# Nanobody design against a Burkholderiales thioredoxin domain-containing protein

The target was a thioredoxin domain-containing protein from Burkholderiales, possibly a single domain of a larger protein.

Target sequence: MLSLCAPLAAALEIVPFSAEALAQAQRADAPIALHFHSKSCGTCRLQAKAFEAMRADTGLALTLLVVDFDEDRETSRAFRVMAPGALIVLRGSVERARLLGVVEPERLRAALRSAL

The binder was a 126-residue nanobody (VHH), numbered sequentially along the chain rather than by an antibody scheme.

Starting design: QVQLQESGGGLVMTGGSLRLSCAVSGRNSDRLAVAWFRQAPGKEREFVSGMNRSGDRTYSADSVKDRFTISRDKTKNTVYLQMNSLKPEDTAVYYCAASFLPPFLISVTEEGYAYWGQGTQVTVSS

The predicted pose of the binder on its target:
Amino acid sequence: MLSLCAPLAAALEIVPFSAEALAQAQRADAPIALHFHSKSCGTCRLQAKAFEAMRADTGLALTLLVVDFDEDRETSRAFRVMAPGALIVLRGSVERARLLGVVEPERLRAALRSAL
Amino acid sequence: QVQLQESGGGLVMTGGSLRLSCAVSGRNSDRLAVAWFRQAPGKEREFVSGMNRSGDRTYSADSVKDRFTISRDKTKNTVYLQMNSLKPEDTAVYYCAASFLPPFLISVTEEGYAYWGQGTQVTVSS
Repeated sequence: MLSLCAPLAAALEIVPFSAEALAQAQRADAPIALHFHSKSCGTCRLQAKAFEAMRADTGLALTLLVVDFDEDRETSRAFRVMAPGALIVLRGSVERARLLGVVEPERLRAALRSAL
Repeated sequence: QVQLQESGGGLVMTGGSLRLSCAVSGRNSDRLAVAWFRQAPGKEREFVSGMNRSGDRTYSADSVKDRFTISRDKTKNTVYLQMNSLKPEDTAVYYCAASFLPPFLISVTEEGYAYWGQGTQVTVSS
């Protein structure tokens, strides 16, 4: 009898922010991260490139929600994010990391792993 | 502006207890997420215990979760840290911290908190 293989290790999933996605992660005590991004932000571009490269890391099984810093001031204010280029990493309702303006991939990866 | 002032530190014997207090003042200061951090000599400041804005959830570091309890008296606008079964490794400067965070959120990071007290020394001797 052939069994279906176990689920492949999930990779970093990068999707637009939604309050529903955040709330679902809180209820499930699941790892999730917020990237506060502005299209005029050079730091944000470097960070986004690093996150895209991290999709290849099968050990980073969490969702990264991209918050539009230019259009969603309500979410930025709620999390006390005063500038784009912030990464906030959560496990459920517990904030595990908060990086401001960090572009080094190793530091970004370590922050994401703190929720796993 | 929000201001925080710790008190209640001191010298205590191993196995003893202390209760730290943090007086909180300022606009909307009753609506803050609050936490205690500590810094031992030669170490980075570390999270100890936190409480969300609504006060219905707490989270404590594994090293203290069976011994330390955070609480808040909203009528006195004071945050407490009850420390029982104290050990020499609990020796540190203890800081009260606070921030306007989403109601559900407790941060274990220094960066999650905008307002900080001056710290109070706790020394646990043999």

The site on the target comprised a strand running from Val94 to Arg98, the neighbouring strand residue Leu90, loop residues Arg80, Gly92 and Ser93, and helical residues Leu22, Gln26, Ala78 and Phe79. The starting nanobody met it mostly through CDR3, with CDR2 residues 57 and 59 alongside. All structures and binding outcomes here were computed, and none was checked by experiment.

Candidate 1. The binder mutations Ile106→Val/Gly112→His both lay in CDR3. Ile106 had made backbone-to-backbone hydrogen bonds with target Ser93 and Glu95, and the backbone of Gly112 had bonded to target Arg80. Judged against the running best, the variant's predicted hold on the target was far looser, and the starting design stayed. No reliable pose emerged. Histidine may have been too bulky beside Arg80, although the shorter side chain at 106 could also have contributed.

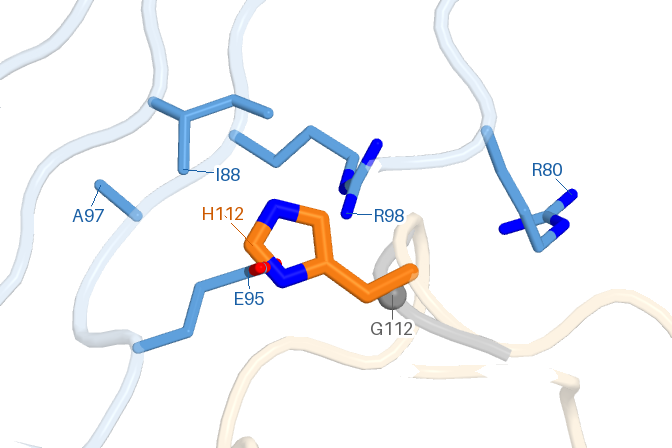
Gly112→His laid onto the earlier design's pose near target Arg80, Glu95 and Arg98, with the old side chain gray, the new one orange and target residues blue. Throughout, dashed lines are the polar contacts of just the one model drawn; the text goes by what most predictions agree on, which may be fewer bonds.

Candidate 2. Phe100→Tyr/Glu111→Lys changed a CDR3 residue that had only grazed target Ala78 and Arg80, and another that had rested against target Arg98. Introduced into the binder, the pair gave a compromised predicted affinity and was dropped. Tyr100 remained peripheral, while Lys111 still lay against Arg98 and added a backbone hydrogen bond to Arg80. Binder Leu105 lost contact with target Ser93, and binder Thr109 with target Arg96. Replacing a negative charge with a positive one beside these arginines was a plausible cost.

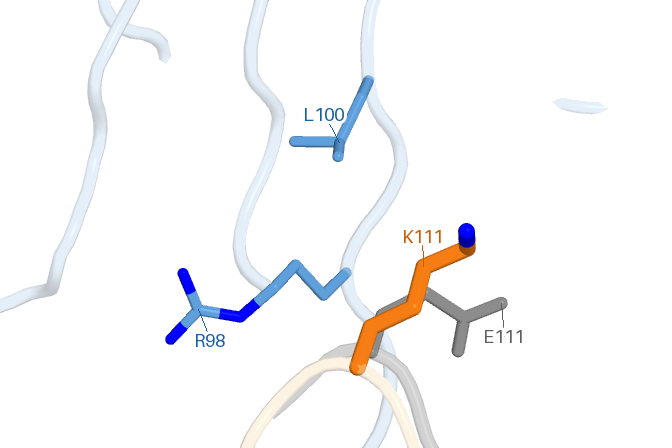
Glu111→Lys beside target Arg98 and Leu100.

Candidate 3. In Pro102→Ala/Ile106→Phe, the binder's proline had sat against target Ala78 and Phe79, and its isoleucine had supplied backbone bonds to Ser93 and Glu95. Introducing the pair was predicted to lower binding sharply, so it was not kept. The complex could not be modelled with confidence. Losing the proline ring may have loosened CDR3, or phenylalanine may have fitted poorly along the target strand.

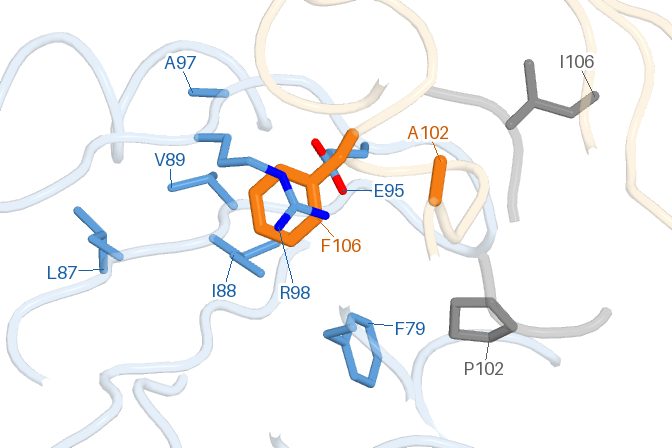
Ile106→Phe and Pro102→Ala laid onto the earlier design's pose, near target Phe79, Val89, Glu95 and Ala97.

Candidate 4. Pro102→Tyr/Phe104→Leu altered both the binder's contact with target Ala78 and Phe79 and the aromatic ring that had leaned on target Gln26 and Ser93. The pair appeared to impair predicted binding severely and was discarded. With no dependable pose, the cause could only be inferred: tyrosine removed proline's constraint on the loop, and leucine offered the helical patch less surface than phenylalanine.

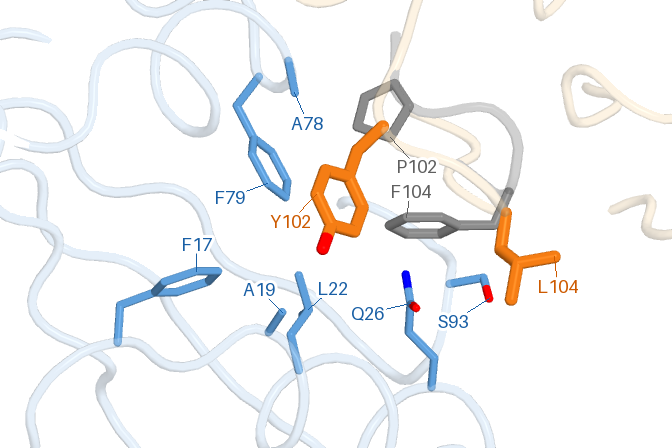
Pro102→Tyr and Phe104→Leu with target Leu22, Gln26, Ala78, Phe79 and Ser93.

Candidate 5. Arg57→Ile/Ser99→Arg replaced two hydrogen-bonding binder residues, Arg57 in CDR2 having bonded to target Ser93 and Ser99 in CDR3 to target Arg80. Relative to the running best, the pair greatly weakened the modelled association, and the starting design remained. No trustworthy placement was found. Isoleucine has no side-chain hydrogen bond to offer, and arginine at 99 probably brought both bulk and like charge up against Arg80.

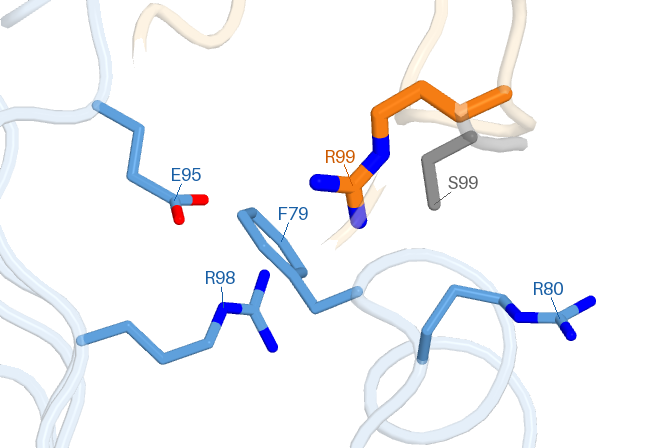
Ser99→Arg near target Phe79, Arg80, Glu95 and Arg98.

Candidate 6. Phe100→Glu/Gly112→Ala involved the binder's glancing contact with target Ala78 and Arg80 and its backbone bond from position 112 to Arg80. The variant's predicted hold on the target was firmer, and it became the running best, with both mutations carried forward. Glu100 stayed at the fringe and Ala112 kept the backbone bond. Binder Leu101 now settled against Arg80, while Leu105 left target Ser93. Glutamate may have complemented the nearby positive charge, and alanine may have steadied the loop with little added bulk, but neither was tested alone.

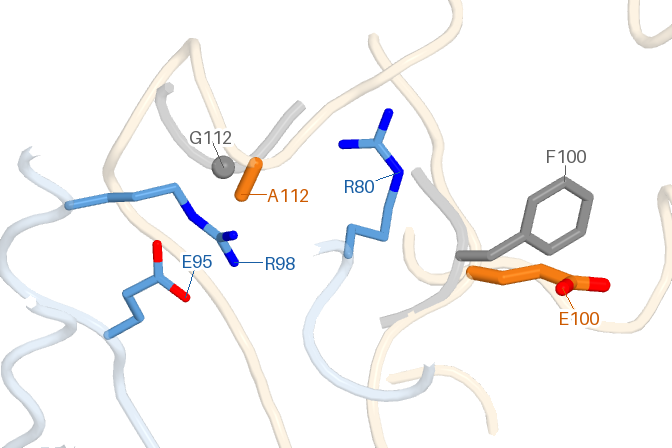
Gly112→Ala and Phe100→Glu with target Arg80, Glu95 and Arg98.

Candidate 7. Ser99→Gln/Thr109→Lys lengthened two small polar binder residues. Ser99 had bonded to target Arg80, while Thr109 had bonded to target Glu95 and lain against Ala97 and Arg98. The pair gave a badly compromised predicted affinity and was set aside. The model yielded no credible pose. Glutamine may have been too long to reproduce serine's bond, and lysine would have placed a positive charge near target Arg96 and Arg98.

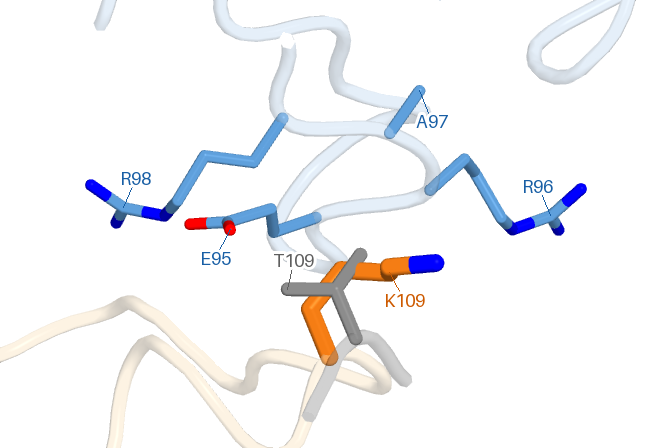
Thr109→Lys beside target Glu95, Arg96, Ala97 and Arg98.

Candidate 8. Ser107→Tyr/Thr109→Ala replaced binder hydroxyl groups that had both hydrogen-bonded to target Glu95. Ser107 had also pressed against that residue, and Thr109 against Ala97 and Arg98. Introducing the pair was predicted to lower binding steeply, and the running best stood. The binding mode was left unresolved. Tyrosine was probably too large for the serine's place, and alanine may have covered too little of the strand.

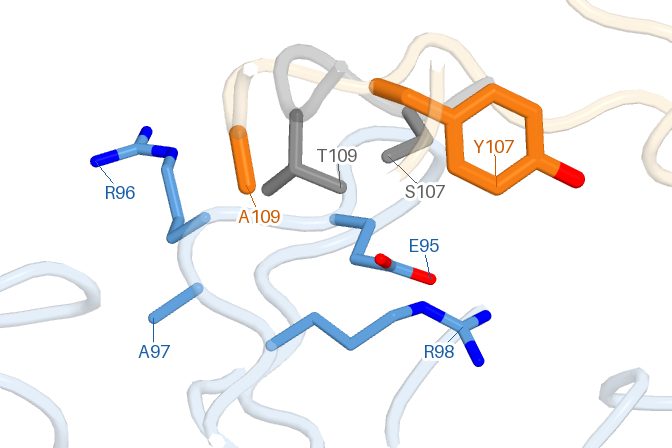
Thr109→Ala and Ser107→Tyr along the target strand from Glu95 to Arg98.

Candidate 9. In the running best, the binder residues changed by Phe104→Trp/Thr109→Val occupied opposite ends of the site. Phe104 had touched target Leu22, Gln26 and Ser93, and Thr109 had bonded to Glu95 while contacting Ala97 and Arg98. The pair appeared to improve predicted binding, and both mutations entered the new running best. Trp104 kept the earlier contacts and also reached target Phe79. Val109 gave up the hydrogen bond but lay against Glu95, Ala97 and Arg98, and binder Leu105 picked up target Val94. The larger ring probably filled the helical patch better, while valine preserved threonine's branched shape. The hydroxyl at 109 was thus dispensable in this setting, though the gain could not be assigned to either mutation.

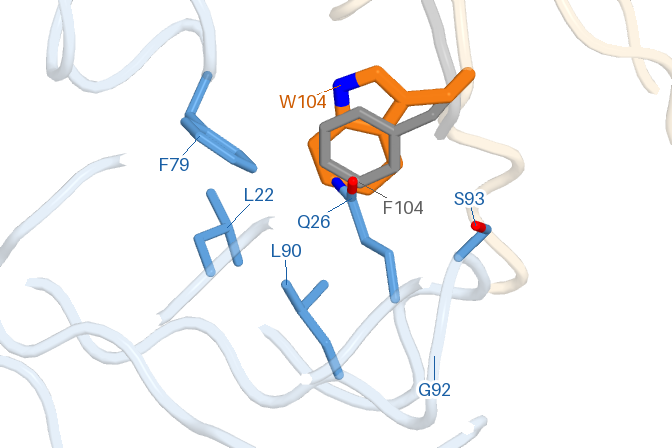
Phe104→Trp among target Leu22, Gln26, Phe79, Leu90, Gly92 and Ser93.

Candidate 10. Tyr59→Ile/Ile106→Leu changed the CDR2 residue resting on target Val94 and the CDR3 residue paired with the backbone of Ser93 and Glu95. Relative to the running best, the pair weakened the modelled association and was not retained. Both new residues kept their predecessors' contacts. Binder Val109 gained target Arg96, but Leu105 lost Val94. These small shifts did not clearly explain the decline.

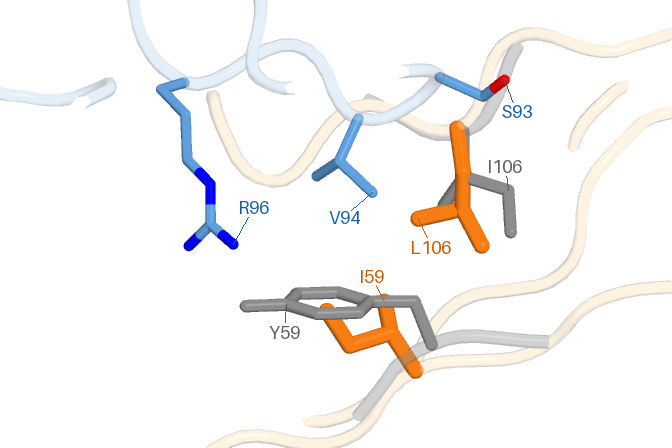
Ile106→Leu and Tyr59→Ile with target Ser93, Val94 and Arg96.

Candidate 11. Trp104→Tyr/Val109→Gly made two binder side chains smaller. Trp104 had spanned target Leu22, Gln26, Phe79 and Ser93, and Val109 had covered Glu95, Ala97 and Arg98. Judged against the running best, the predicted hold was much looser, and the variant was dropped. It had no convincing pose. Tyrosine may have brought an unwelcome hydroxyl into a largely nonpolar patch, while glycine removed the side chain at 109 and probably made the loop more flexible.

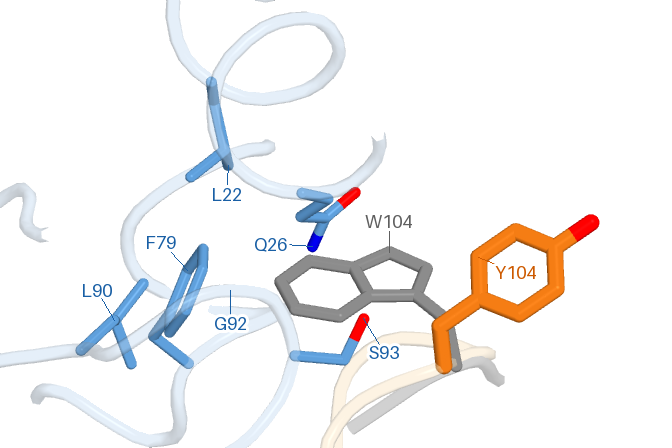
Trp104→Tyr among target Leu22, Gln26, Phe79, Leu90, Gly92 and Ser93.

Candidate 12. Tyr59→Trp/Ala112→Val enlarged the binder residue on target Val94 and the one whose backbone bonded to target Arg80. The pair gave a compromised predicted affinity, leaving the running best in place. Trp59 reached Arg96 as well as Val94, and Val112 kept its bond while also touching Arg98. Binder Leu105, however, came away from target Val94 and Glu95. The added bulk may have bought peripheral contacts at the expense of the central fit.

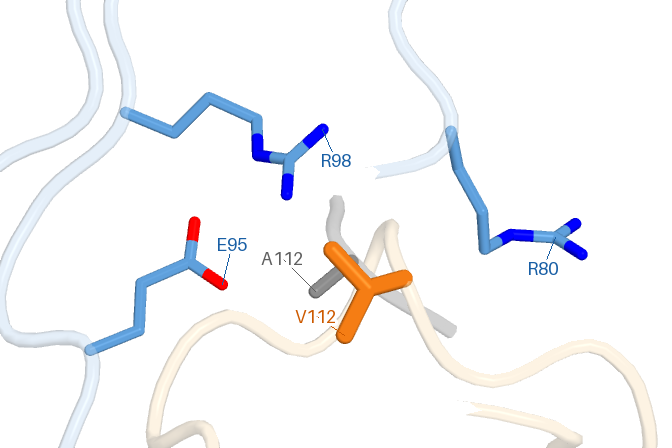
Ala112→Val near target Arg80, Glu95 and Arg98.

Candidate 13. Leu101→Ala/Ile106→Pro altered the binder side chain lying on target Arg80 and the residue making backbone bonds to Ser93 and Glu95. Introducing the pair was predicted to lower binding drastically, and it was not carried forward. No reliable complex was obtained. Proline lacks a backbone NH and so probably broke the pairing with the strand, while alanine would have covered less of Arg80.

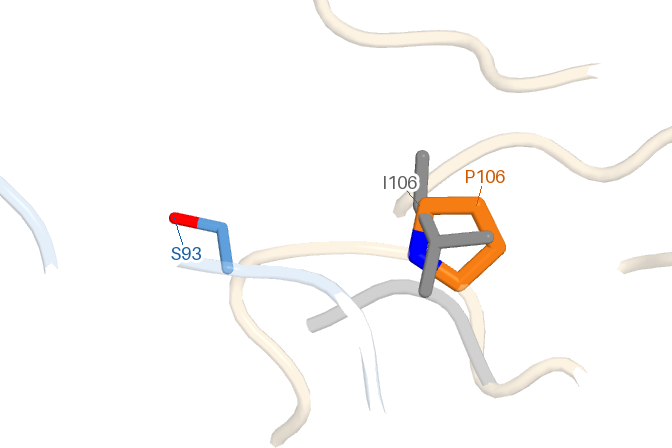
Ile106→Pro laid onto the earlier design's pose beside target Ser93.

Candidate 14. Ile106→Phe/Ala112→Ile added bulk at two binder positions that had bonded through their backbones, 106 to target Ser93 and Glu95, and 112 to target Arg80. The pair appeared to impair predicted binding heavily and was discarded. Phe106 kept its bonds, but Ile112 merely lay against Arg80. Binder Val109 gained target Arg96, whereas Leu101 lost Arg80, Pro102 lost Phe79 and Trp104 lost Gln26. Crowding may have shifted the loop. That fitted the declines seen with histidine and valine at 112, although phenylalanine at 106 had also featured in a much weaker prediction.

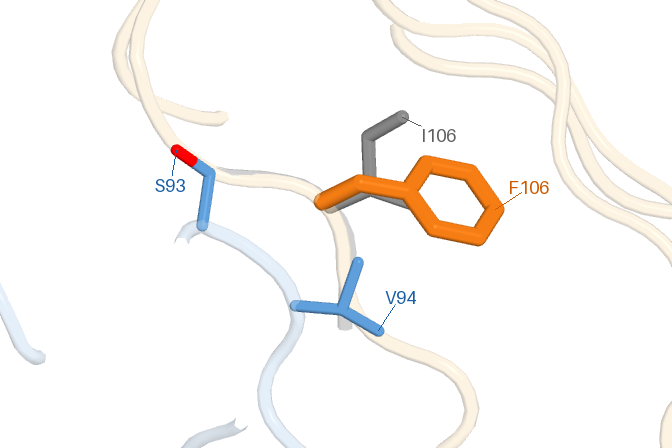
Ile106→Phe beside target Ser93 and Val94.

Candidate 15. In Glu100→Thr/Ser107→Gly, the binder's glutamate had only brushed target Ala78 and Arg80, while its serine had bonded to and rested on target Glu95. Relative to the running best, the pair greatly weakened the modelled association and was not kept. The pose was too uncertain to read. Glycine removed the hydroxyl serving Glu95, and threonine removed a possibly helpful charge near Arg80, so either could have mattered.

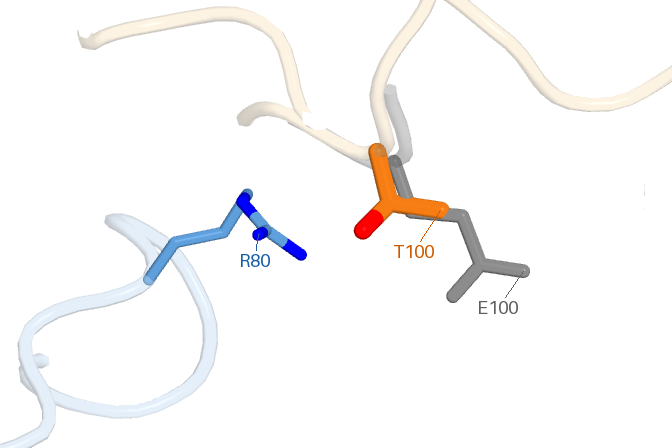
Glu100→Thr near target Arg80.

The best design overall was candidate 9, which carried Phe100→Glu/Phe104→Trp/Thr109→Val/Gly112→Ala. Its interface was modelled with confidence, and its predicted binding was far better than that of the starting design.

Final design: QVQLQESGGGLVMTGGSLRLSCAVSGRNSDRLAVAWFRQAPGKEREFVSGMNRSGDRTYSADSVKDRFTISRDKTKNTVYLQMNSLKPEDTAVYYCAASELPPWLISVVEEAYAYWGQGTQVTVSS

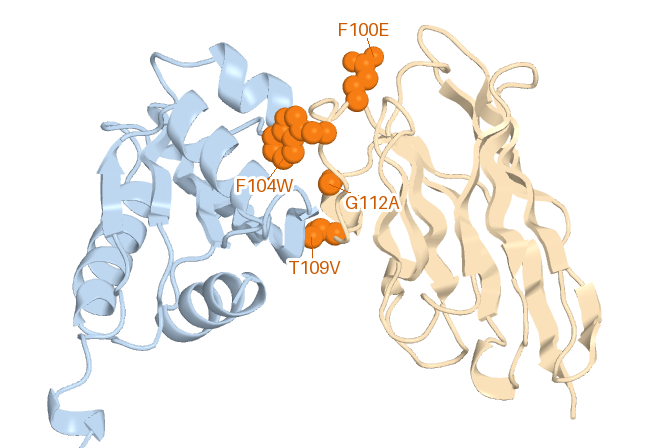
The whole final complex, with the target pale blue, the binder pale orange and side chains that differ from the start as orange spheres.

For this target, the predictions favored a CDR3 that paired with the exposed strand, binder Ile106 and Val108 making backbone bonds to target Ser93 and Glu95. They favored a small hydroxyl side chain at 107 for Glu95 and a compact branched one at 109 over Ala97 and Arg98. The patch around target Leu22, Gln26, Ala78 and Phe79 was best served by binder Trp104 and Pro102, with Leu105 bridging from Phe79 to the strand and Tyr59 resting on Val94. Around target Arg80, the preferred binder arrangement was Ser99 as a hydrogen-bond partner, Leu101 as nonpolar cover, an acidic residue at 100 and alanine at 112.

The predictions disfavored new positive charges near the target's arginines, anything larger than alanine at 112, and replacing binder Pro102, Ile106 or Ser107, with proline at 106 a particular chemical risk. Because mutations always came in pairs, these single-position preferences remained inferences.